# Editing a nanobody against a Streptomyces SDR oxidoreductase

Target, an SDR family NAD(P)-dependent oxidoreductase from Streptomyces (possibly one domain of it): MTPQAGRSAPGAQESATLRGKVAIVTGGASGLGRATALALAEAGAEVVVADLDAEGGREVADIVGGHFRACDVSDLDANRALVDYAVERCGGVDIAFLNAGVATGCGVGDDFDLARYRRAMGANLDGVVFGTHAVLPALRARGGGSIVATASLAGLASVPLDPLYGANKHAVVGLARSLGPALAPDGIRFNAVCPGFAESRIIDPLRGMLSEQGTPVIPAEVVADTVLRIVTGDGAGECWLIQAGRAPEPFRFRNVPAPGRPAYS

Starting nanobody: QVQLQESGGGLVQPGGSLRLSCAASGTTFSYWALGWYRQAPGKERELVASIDLFAETYYAESVEGRFTISRDNVKNTLYLQMNSLKPEDTAMYYCRDYFGESWGQGTQVTVSS

A model of the two together, with the target as the first chain:
Amino acid sequence: MTPQAGRSAPGAQESATLRGKVAIVTGGASGLGRATALALAEAGAEVVVADLDAEGGREVADIVGGHFRACDVSDLDANRALVDYAVERCGGVDIAFLNAGVATGCGVGDDFDLARYRRAMGANLDGVVFGTHAVLPALRARGGGSIVATASLAGLASVPLDPLYGANKHAVVGLARSLGPALAPDGIRFNAVCPGFAESRIIDPLRGMLSEQGTPVIPAEVVADTVLRIVTGDGAGECWLIQAGRAPEPFRFRNVPAPGRPAYS
Amino acid sequence: QVQLQESGGGLVQPGGSLRLSCAASGTTFSYWALGWYRQAPGKERELVASIDLFAETYYAESVEGRFTISRDNVKNTLYLQMNSLKPEDTAMYYCRDYFGESWGQGTQVTVSS
């Protein structure tokens, strides 16, 4: 069985831009991760799909002619094992899409729940930190590479009704903005995507309401195409806003003024 | 599973006001989207109002300007303030957490003609 044989050539719209590249996709069994694994493979990348959902993850890996590794992204050793697996099976890593995430399930008031808080922070924030930490040696061995993390519109806007989700997604935005310049000397680009309501496991419970109110959901393929654009481009430290019906674009952050000092003439 | 309990319904005159409440118990709400639905006798359930995690709201055209959805983050309680009530607003009102697959028992609103 050689599921990769038909994927040595580039897809019609992507050409061979990622031929010879190896990509890890966390949260790759469904939603944005699945769509991104498909897009990367069509562009010629060898894809390692990582997820806790082994059945869904293996299915995606088979479709893309890639590989599957079960991985709890909130566990540092699991992230190390994932990268070791990719190096062993594929010879290295060039791209990491750190996309696994979960809804918070609690607030900060009467509805606070420590275990749910820690689970959400573990997946949504620690998964990015640990995934980045684990993958950096492999990217350096390749002479550089690209990391894209899934943040959210909730990482850019106030989130009054789920402030803990807002907090962890703002932290991912902060990581991208800091690690972009920090990793640039190694030839490693770090960027984030900040989608609104996009097709994903985390949005699935909302689909009924959104449909009934006529609110469009962002197709997962739009997010995937944006990730492909980021990994084939040259930006670093960018956080790409993705909204239904609008062209994806880097979000513009206001400059922080320098400390006050006497005026010059 | 989320256990939902609606309250605040009753009999009211046209032009009157009511405030509905929905409390979740036993488990945590989805904090991402909550809604109010209503069902008049012989009709399908319809979405009346919703609110998402960004505090963005939606209202059905028939109630816009008269109804206000809100949520108390600390008390984890969803509200529907209903003003300028009309006989057409007579229905059983239900709240919904979009992770839940069940409906509560609802609260009856009756606007006398």
């Amino acid at each position: 069985m050689t599921p990769q044989a038909g994927r040595s050539a580039p897809g019609a719209q992507e050409s061979a831009t990622l031929r010879g590249k190896v990509a890890i996709v966390t949260g790759g069994a469904s939603g944005l991760g699945r769509a991104t694994a498909l897009a990367l493979a069509e562009a010629g990348a060898e894809v390692v799909v990582a997820d806790l959902d082994a059945e869904g993850g293996r299915e995606v890996a088979d479709i893309v002619g890639g590989h599957f590794r079960a991985c709890d992204v909130s566990d540092l050793d699991a992230n190390r094992a994932l990268v070791d697996y990719a190096v062993e099976r594929c010879g290295g890593v060039d791209i990491a899409f750190l996309n696994a995430g979960v809804a918070t399930g609690c607030g900060v008031g009467d509805d606070f729940d420590l275990a749910r808080y820690r689970r959400a922070m573990g997946a949504n924030l620690d998964g990015v930190v640990f995934g980045t930490h684990a993958v950096l040696p492999a990217l350096r061995a390749r002479g550089g590479g690209s990391i894209v993390a899934t943040a959210s519109l909730a990482g850019l806007a106030s989130v009054p009704l789920d402030p803990l989700y807002g907090a962890n997604k703002h932290a991912v935005v902060g990581l991208a903005r800091s690690l972009g310049p920090a990793l640039a000397p190694d030839g490693i680009r770090f960027n984030a995507v900040c989608p609104g309501f996009a097709e994903s496991r985390i949005i699935d419970p909302l689909r009924g309401m959104l449909s009934e109110q006529g609110t469009p959901v962002i197709p997962a393929e739009v997010v995937a195409d944006t990730v492909l654009r980021i990994v084939t481009g040259d930006g670093a430290g960018e956080c790409w806003l993705i909204q239904a019906g609008r062209a994806p674009e880097p979000f513009r952050f206001r400059n922080v003024p320098a400390p006050g000092r006497p005026a010059y003439s | 599973q989320v256990q939902l309990q609606e309250s605040g319904g009753g009999l009211v005159q046209p032009g009157g006001s009511l405030r509905l409440s929905c409390a979740a118990s036993g488990t945590t709400f989805s904090y991402w989207a909550l809604g109010w639905y209503r069902q008049a006798p012989g009709k399908e359930r319809e979405l009346v109002a919703s609110i998402d995690l960004f505090a963005e709201t939606y209202y059905a055209e028939s109630v816009e300007g008269r109804f206000t959805i809100s949520r108390d983050n600390v008390k984890n309680t969803l509200y529907l303030q209903m003003n300028s009530l009309k006989p057409e607003d007579t229905a059983m009102y239900y709240c919904r957490d979009y992770f839940g697959e069940s409906w509560g028992q609802g609260t009856q609103v009756t606007v006398s003609s």

The target site combined loops, including A103–D111, A157–D162 and F197, with helical residues, including L153, A154, Y165 and the I202–Q213 stretch. Numbering is sequential along each chain, with no antibody scheme applied.

No binder here was made or tested, so all structures and binding effects are predictions. A script chose the edits, applying each set to the best design so far, the current lead.

## CDR2, CDR3 and the target's I202–Q213 stretch

The first mutant paired D52→N in CDR2 with F99→W in CDR3. Binder D52 had rested against target F197, and binder F99 against target P205. Introducing these edits raised the predicted affinity, and the mutant became the current lead.

N52 stayed on target F197. W99 kept target P205, reached A103 and L206, and hydrogen-bonded to the I202 backbone. Tryptophan offers a wider ring and an NH donor that phenylalanine lacks, while asparagine removed a charge beside an aromatic ring. Either edit could have helped.

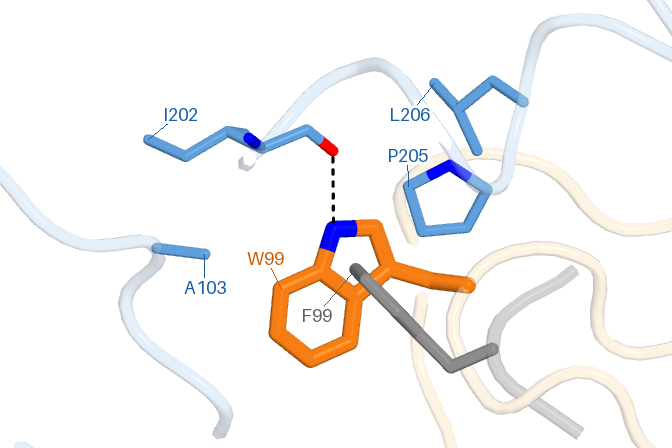
F99→W with target A103, I202, P205 and L206; close-ups show old side chains in gray, new ones in orange and target residues in blue. Here and below, any dashes link polar atoms that lie close in one sampled model; the description keeps to bonds found in a majority of the models.

## The margins of CDR1 and CDR2

The next mutant carried F29→L in CDR1 and E56→S in CDR2, where neither original residue had a steady target contact. By the model's reckoning, it bound about as well as the current lead, which was retained. The replacements formed no steady contacts either, which probably explains the indifference.

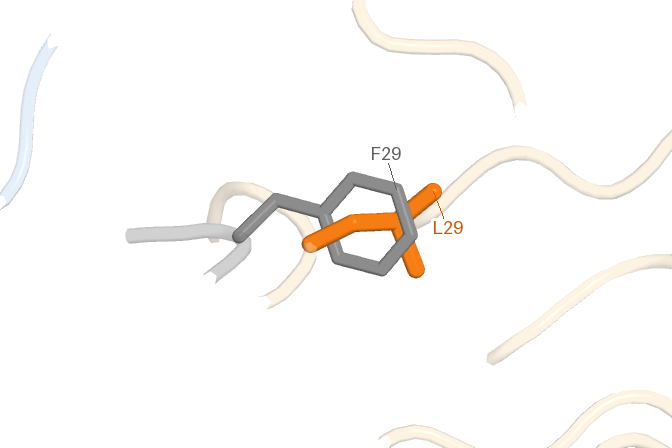
F29→L, with no target residue close enough to be drawn.

## The target's V159–D162 loop, F197 and M209

L53→V in CDR2 came with Y98→W in CDR3. Binder L53 had packed against target V159 and F197 and shared a backbone hydrogen bond with L161; binder Y98 had lain against target L206, G208 and M209. Predicted engagement faded sharply.

V53 kept the backbone bond and touched target V159 and D162, but not F197. W98 shifted to target F197 and L210, and binder W32 lost its hydrogen bond to target D162. A shorter residue at 53 and a bulkier one at 98 may together have unsettled the fit.

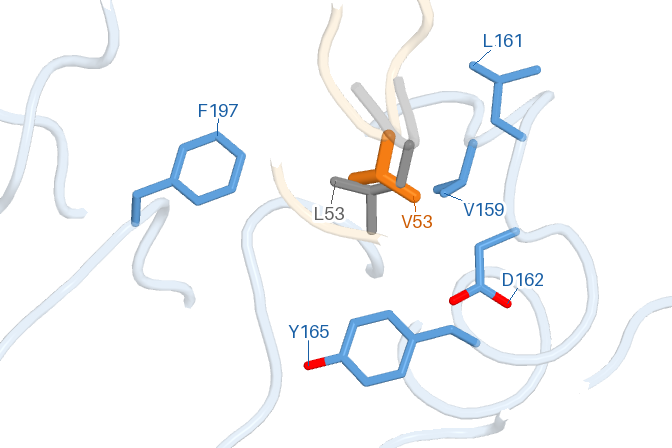
L53→V with target V159, L161, D162, Y165 and F197.

N52→R was combined with Y98→L, replacing the binder's asparagine on target F197 and its tyrosine along target L206, G208 and M209. In the model, this mutant behaved as a severely compromised binder. It could not be placed reliably, so its contacts were unknown. A long, charged arginine might have fitted poorly among these mostly nonpolar neighbors.

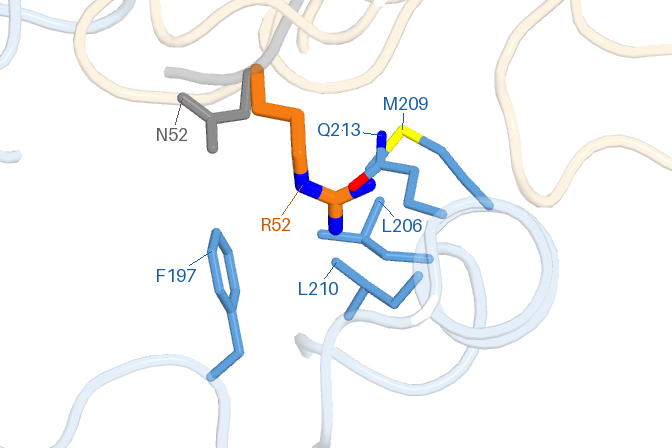
N52→R laid onto the earlier design's pose, with target F197, L206, M209, L210 and Q213.

T28→S in CDR1 accompanied Y98→F. Binder T28 had touched target G105 and hydrogen-bonded to R116, while binder Y98 had covered target L206, G208 and M209. Introducing the pair lowered the predicted affinity. S28 only grazed target G105, D111 and R116, and F98 retained just M209. Trimming a methyl and a hydroxyl apparently loosened both patches.

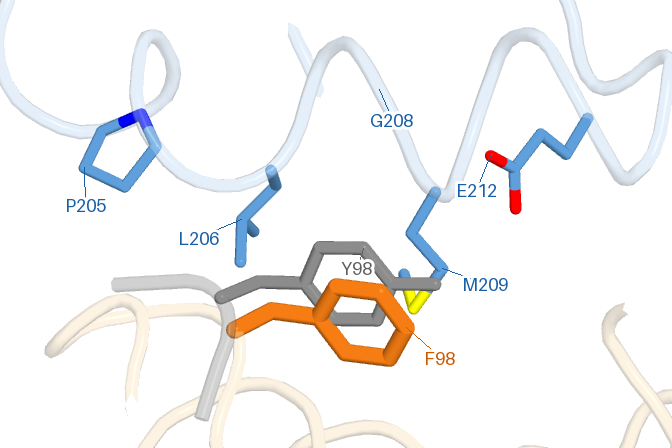
Y98→F with target P205, L206, G208, M209 and E212.

Another mutant joined A33→G in CDR1 to L53→N. Binder A33 had sat against target L206 and M209, and the L53 side chain against target V159 and F197. By the model's reckoning, it was a far weaker binder than the current lead. No dependable pose emerged. Both edits removed nonpolar surface, and a polar amide would plausibly be costly to bury where leucine had been.

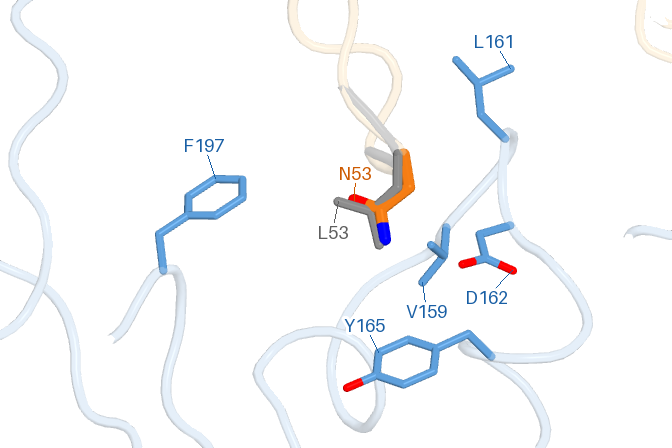
L53→N with target V159, L161, D162, Y165 and F197.

## The target helix from P205 to Q213

Y58→S in CDR2 was tried with E101→V in CDR3. Binder Y58 had leaned on target Q213, and binder E101 had only brushed target P205. Predicted engagement fell steeply. S58 still touched target Q213, and V101 had no steady partner. Losing the ring may have mattered, but the contacts did not explain so large a drop.

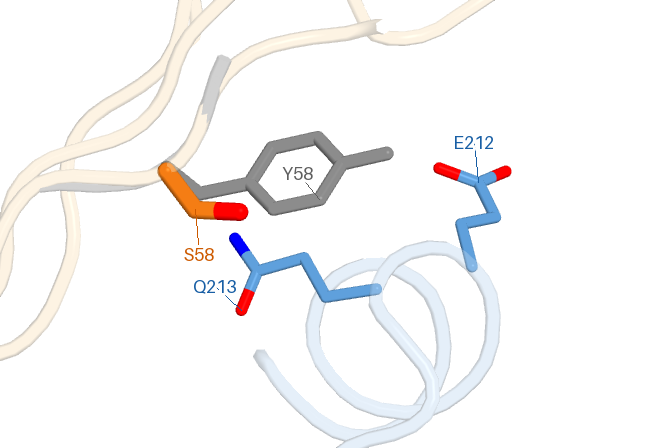
Y58→S with target E212 and Q213.

The following mutant combined F29→L, A33→G, Y58→F and G100→E. Binder F29 and G100 had lacked steady contacts, A33 had met target L206 and M209, and Y58 had met target Q213. It behaved as an improved binder in the model and became the current lead.

F58 kept a ring on target Q213, G33 only skimmed target L206 and M209, and L29 and E100 had no steady partners. The contacts did not account for the gain, and no edit was isolated. Still, glycine was tolerated at 33, which pointed to L53→N as the earlier liability.

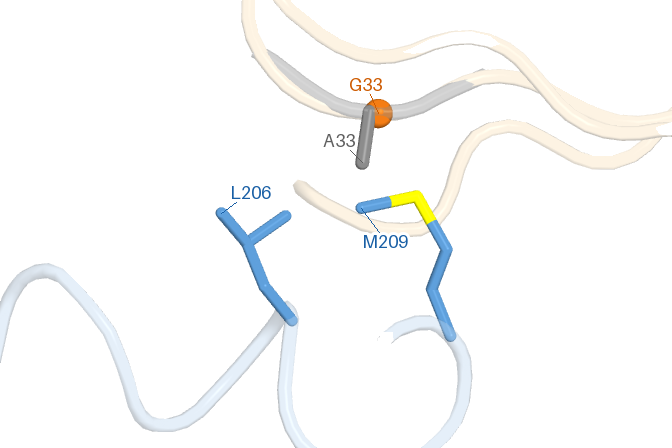
A33→G with target L206 and M209.

## CDR1 and CDR2 around target L161 and D162

Y31→R, G33→I, L53→K and F58→Y were made together. Binder Y31 had packed against target G105, C106, D111, L161 and D162, hydrogen-bonding to D111 and the G107 backbone. Binder G33 had skimmed target L206 and M209, L53 had nestled against target V159, Y165 and F197, and F58 had touched target Q213.

Introducing these edits greatly lowered the predicted affinity and left the pose uncertain. Despite the acidic target residues nearby, arginine may not have replaced the ring's packing, and lysine probably put charge into a nonpolar pocket.

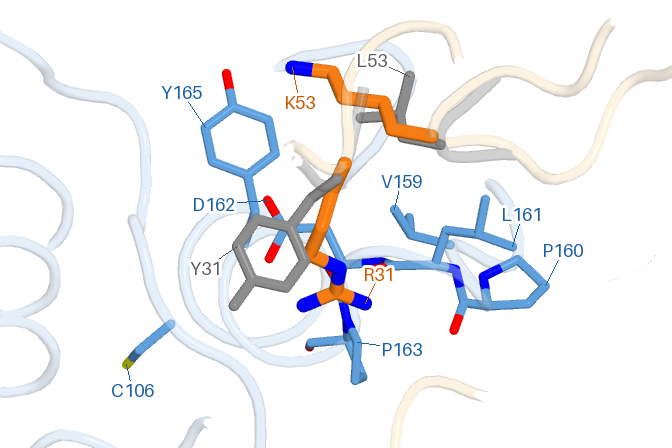
Y31→R and L53→K laid onto the earlier design's pose, with target C106, V159–P163 and Y165.

W32→V in CDR1 was paired with I51→N in CDR2. Binder W32 had bridged target D162, Y165, I202 and L206, with a hydrogen bond to D162; binder I51 had touched target L161. By the model's reckoning, this mutant was much weaker than the current lead. It had no trustworthy pose. Valine could supply neither tryptophan's reach nor its donor, and asparagine likely suited the target leucine poorly.

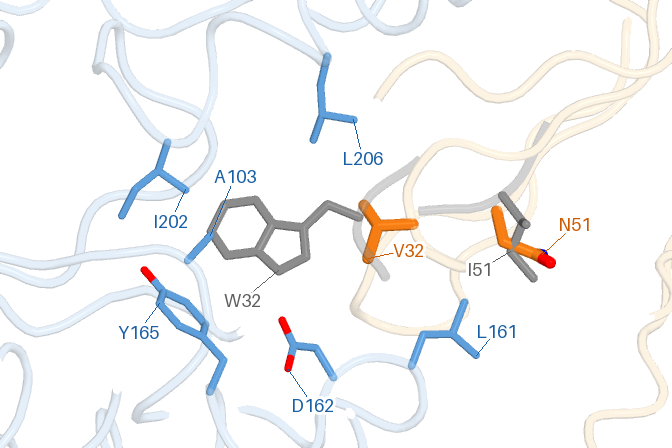
W32→V and I51→N with target A103, L161, D162, Y165, I202 and L206.

CDR2 then received N52→G, L53→F, A55→W and F58→T. Binder N52 had contacted target F197, L53 target V159, Y165 and F197, A55 target P160, and F58 target Q213. Predicted engagement weakened drastically, with no convincing placement. The larger rings at 53 and 55 may have crowded the target loop, while 52 and 58 gave up packing surface.

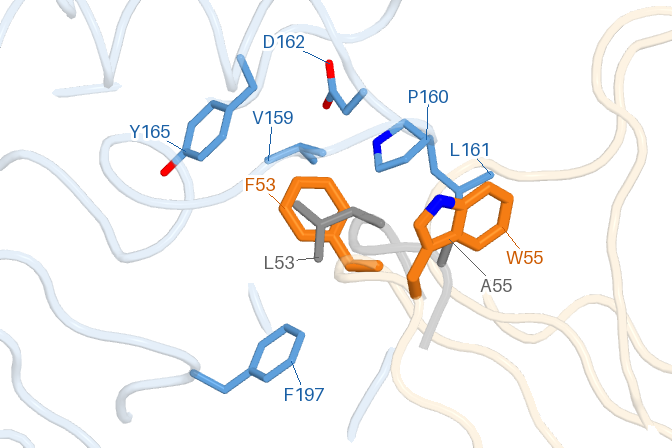
L53→F and A55→W with target V159–D162, Y165 and F197.

## Target D111 and the M209–Q213 patch

T28→N came with Y98→L. In the current lead, binder T28 had touched target D111, and binder Y98 had packed on target M209 and hydrogen-bonded to E212. The mutant behaved as a poorer binder in the model.

N28 made only glancing contact with target G105 and R116. L98 packed against target L206 and M209 but had no hydroxyl for E212, a possible cause of the decline. Leucine at 98 did allow a pose here, hinting that arginine at 52 had driven the earlier collapse.

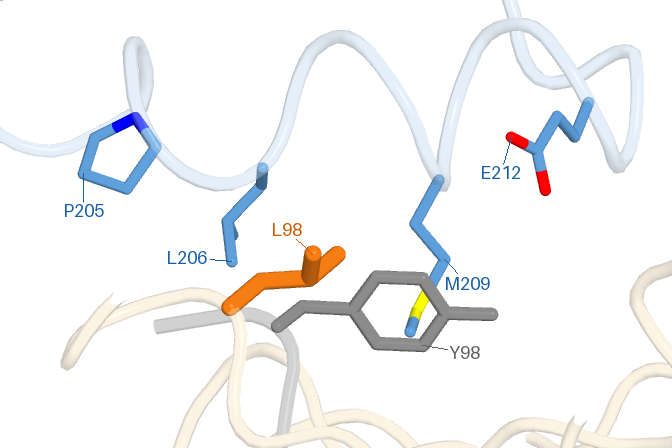
Y98→L with target P205, L206, M209 and E212.

S50→N and E56→S were combined in CDR2. Binder S50 had touched target M209 and hydrogen-bonded to Q213, while binder E56 had no steady contact. Introducing them raised the predicted affinity, and this mutant became the current lead.

N50 packed against target M209 and Q213 and hydrogen-bonded to both E212 and Q213. The S56 backbone and binder N52 also bonded to target Q213. An amide reaches farther than serine and can both donate and accept, which likely suited this polar patch. E56→S had appeared in a neutral mutant, suggesting a larger role for N50, though in a different background.

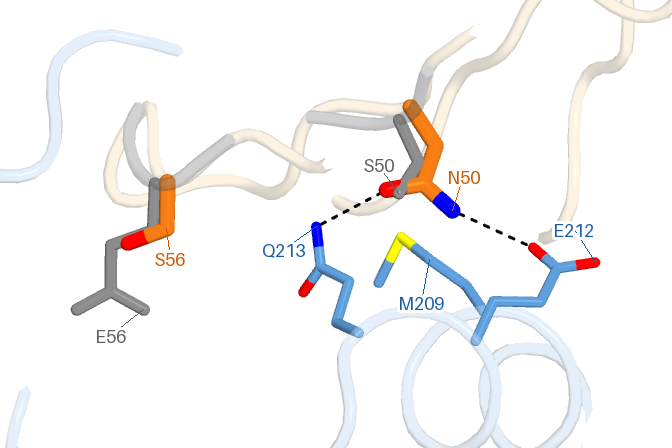
S50→N and E56→S with target M209, E212 and Q213.

## The patch at target L153 and A154

G33→V was paired with F54→Y in CDR2. Binder G33 had lain lightly against target L206 and M209, and binder F54 had packed among target L153, A154, A157, V159 and F197. By the model's reckoning, the mutant bound far more weakly than the current lead.

Y54 gained a hydrogen bond to the target A154 backbone but lost A157 and F197. V33 met target F197, while binder Y31 lost its bond to target G107 and its packing on D111. The added bulk may have shifted the binder, costing more than the new bond returned.

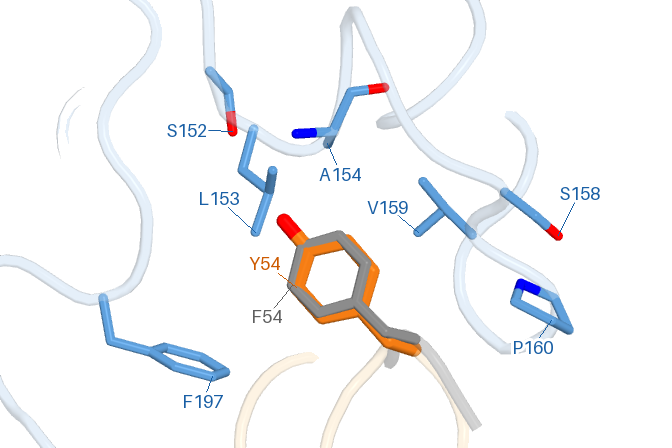
F54→Y with target S152, L153, A154, S158, V159, P160 and F197.

## The overall design and the site's preferences

The best design carried F29→L, A33→G, S50→N, D52→N, E56→S, Y58→F, F99→W and G100→E. It was predicted to bind far better than the start, with a confidently modelled interface.

Final nanobody: QVQLQESGGGLVQPGGSLRLSCAASGTTLSYWGLGWYRQAPGKERELVANINLFASTFYAESVEGRFTISRDNVKNTLYLQMNSLKPEDTAMYYCRDYWEESWGQGTQVTVSS

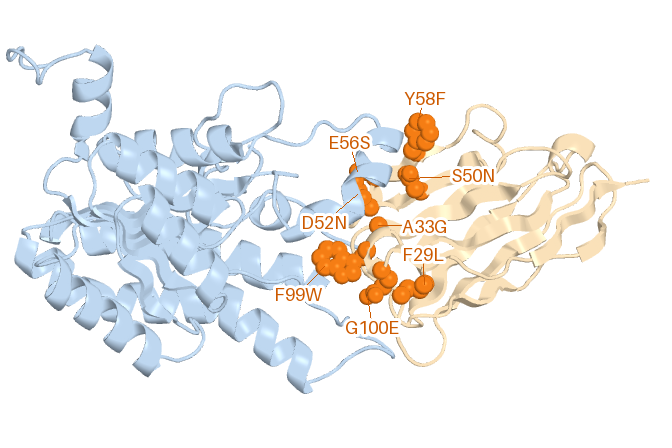
The whole final complex, with the target pale blue, the binder pale orange and side chains that differ from the start as orange spheres.

Because edits always came in groups, the preferences at single positions remain inferences. The predictions favored an aromatic and aliphatic core: binder Y31 on the target's G105–D111 loop, W32 between target D162 and the I202/L206 surface, L53 against target V159 and F197, and F54 by target L153 and A154. Every mutant that altered one of these had far weaker predicted binding.

Along the target helix, the predictions favored tryptophan at binder 99 beside target I202 and L206, tyrosine at 98 for target M209 and E212, neutral amides at 50 and 52 for target Q213, and a ring at 58. They also favored keeping binder T28, while positions 29 and 56 appeared permissive. They argued against positive charge at binder 31, 52 or 53, a polar or resized residue at 53, and extra bulk at 33, 54 or 55, even when it brought a new hydrogen bond.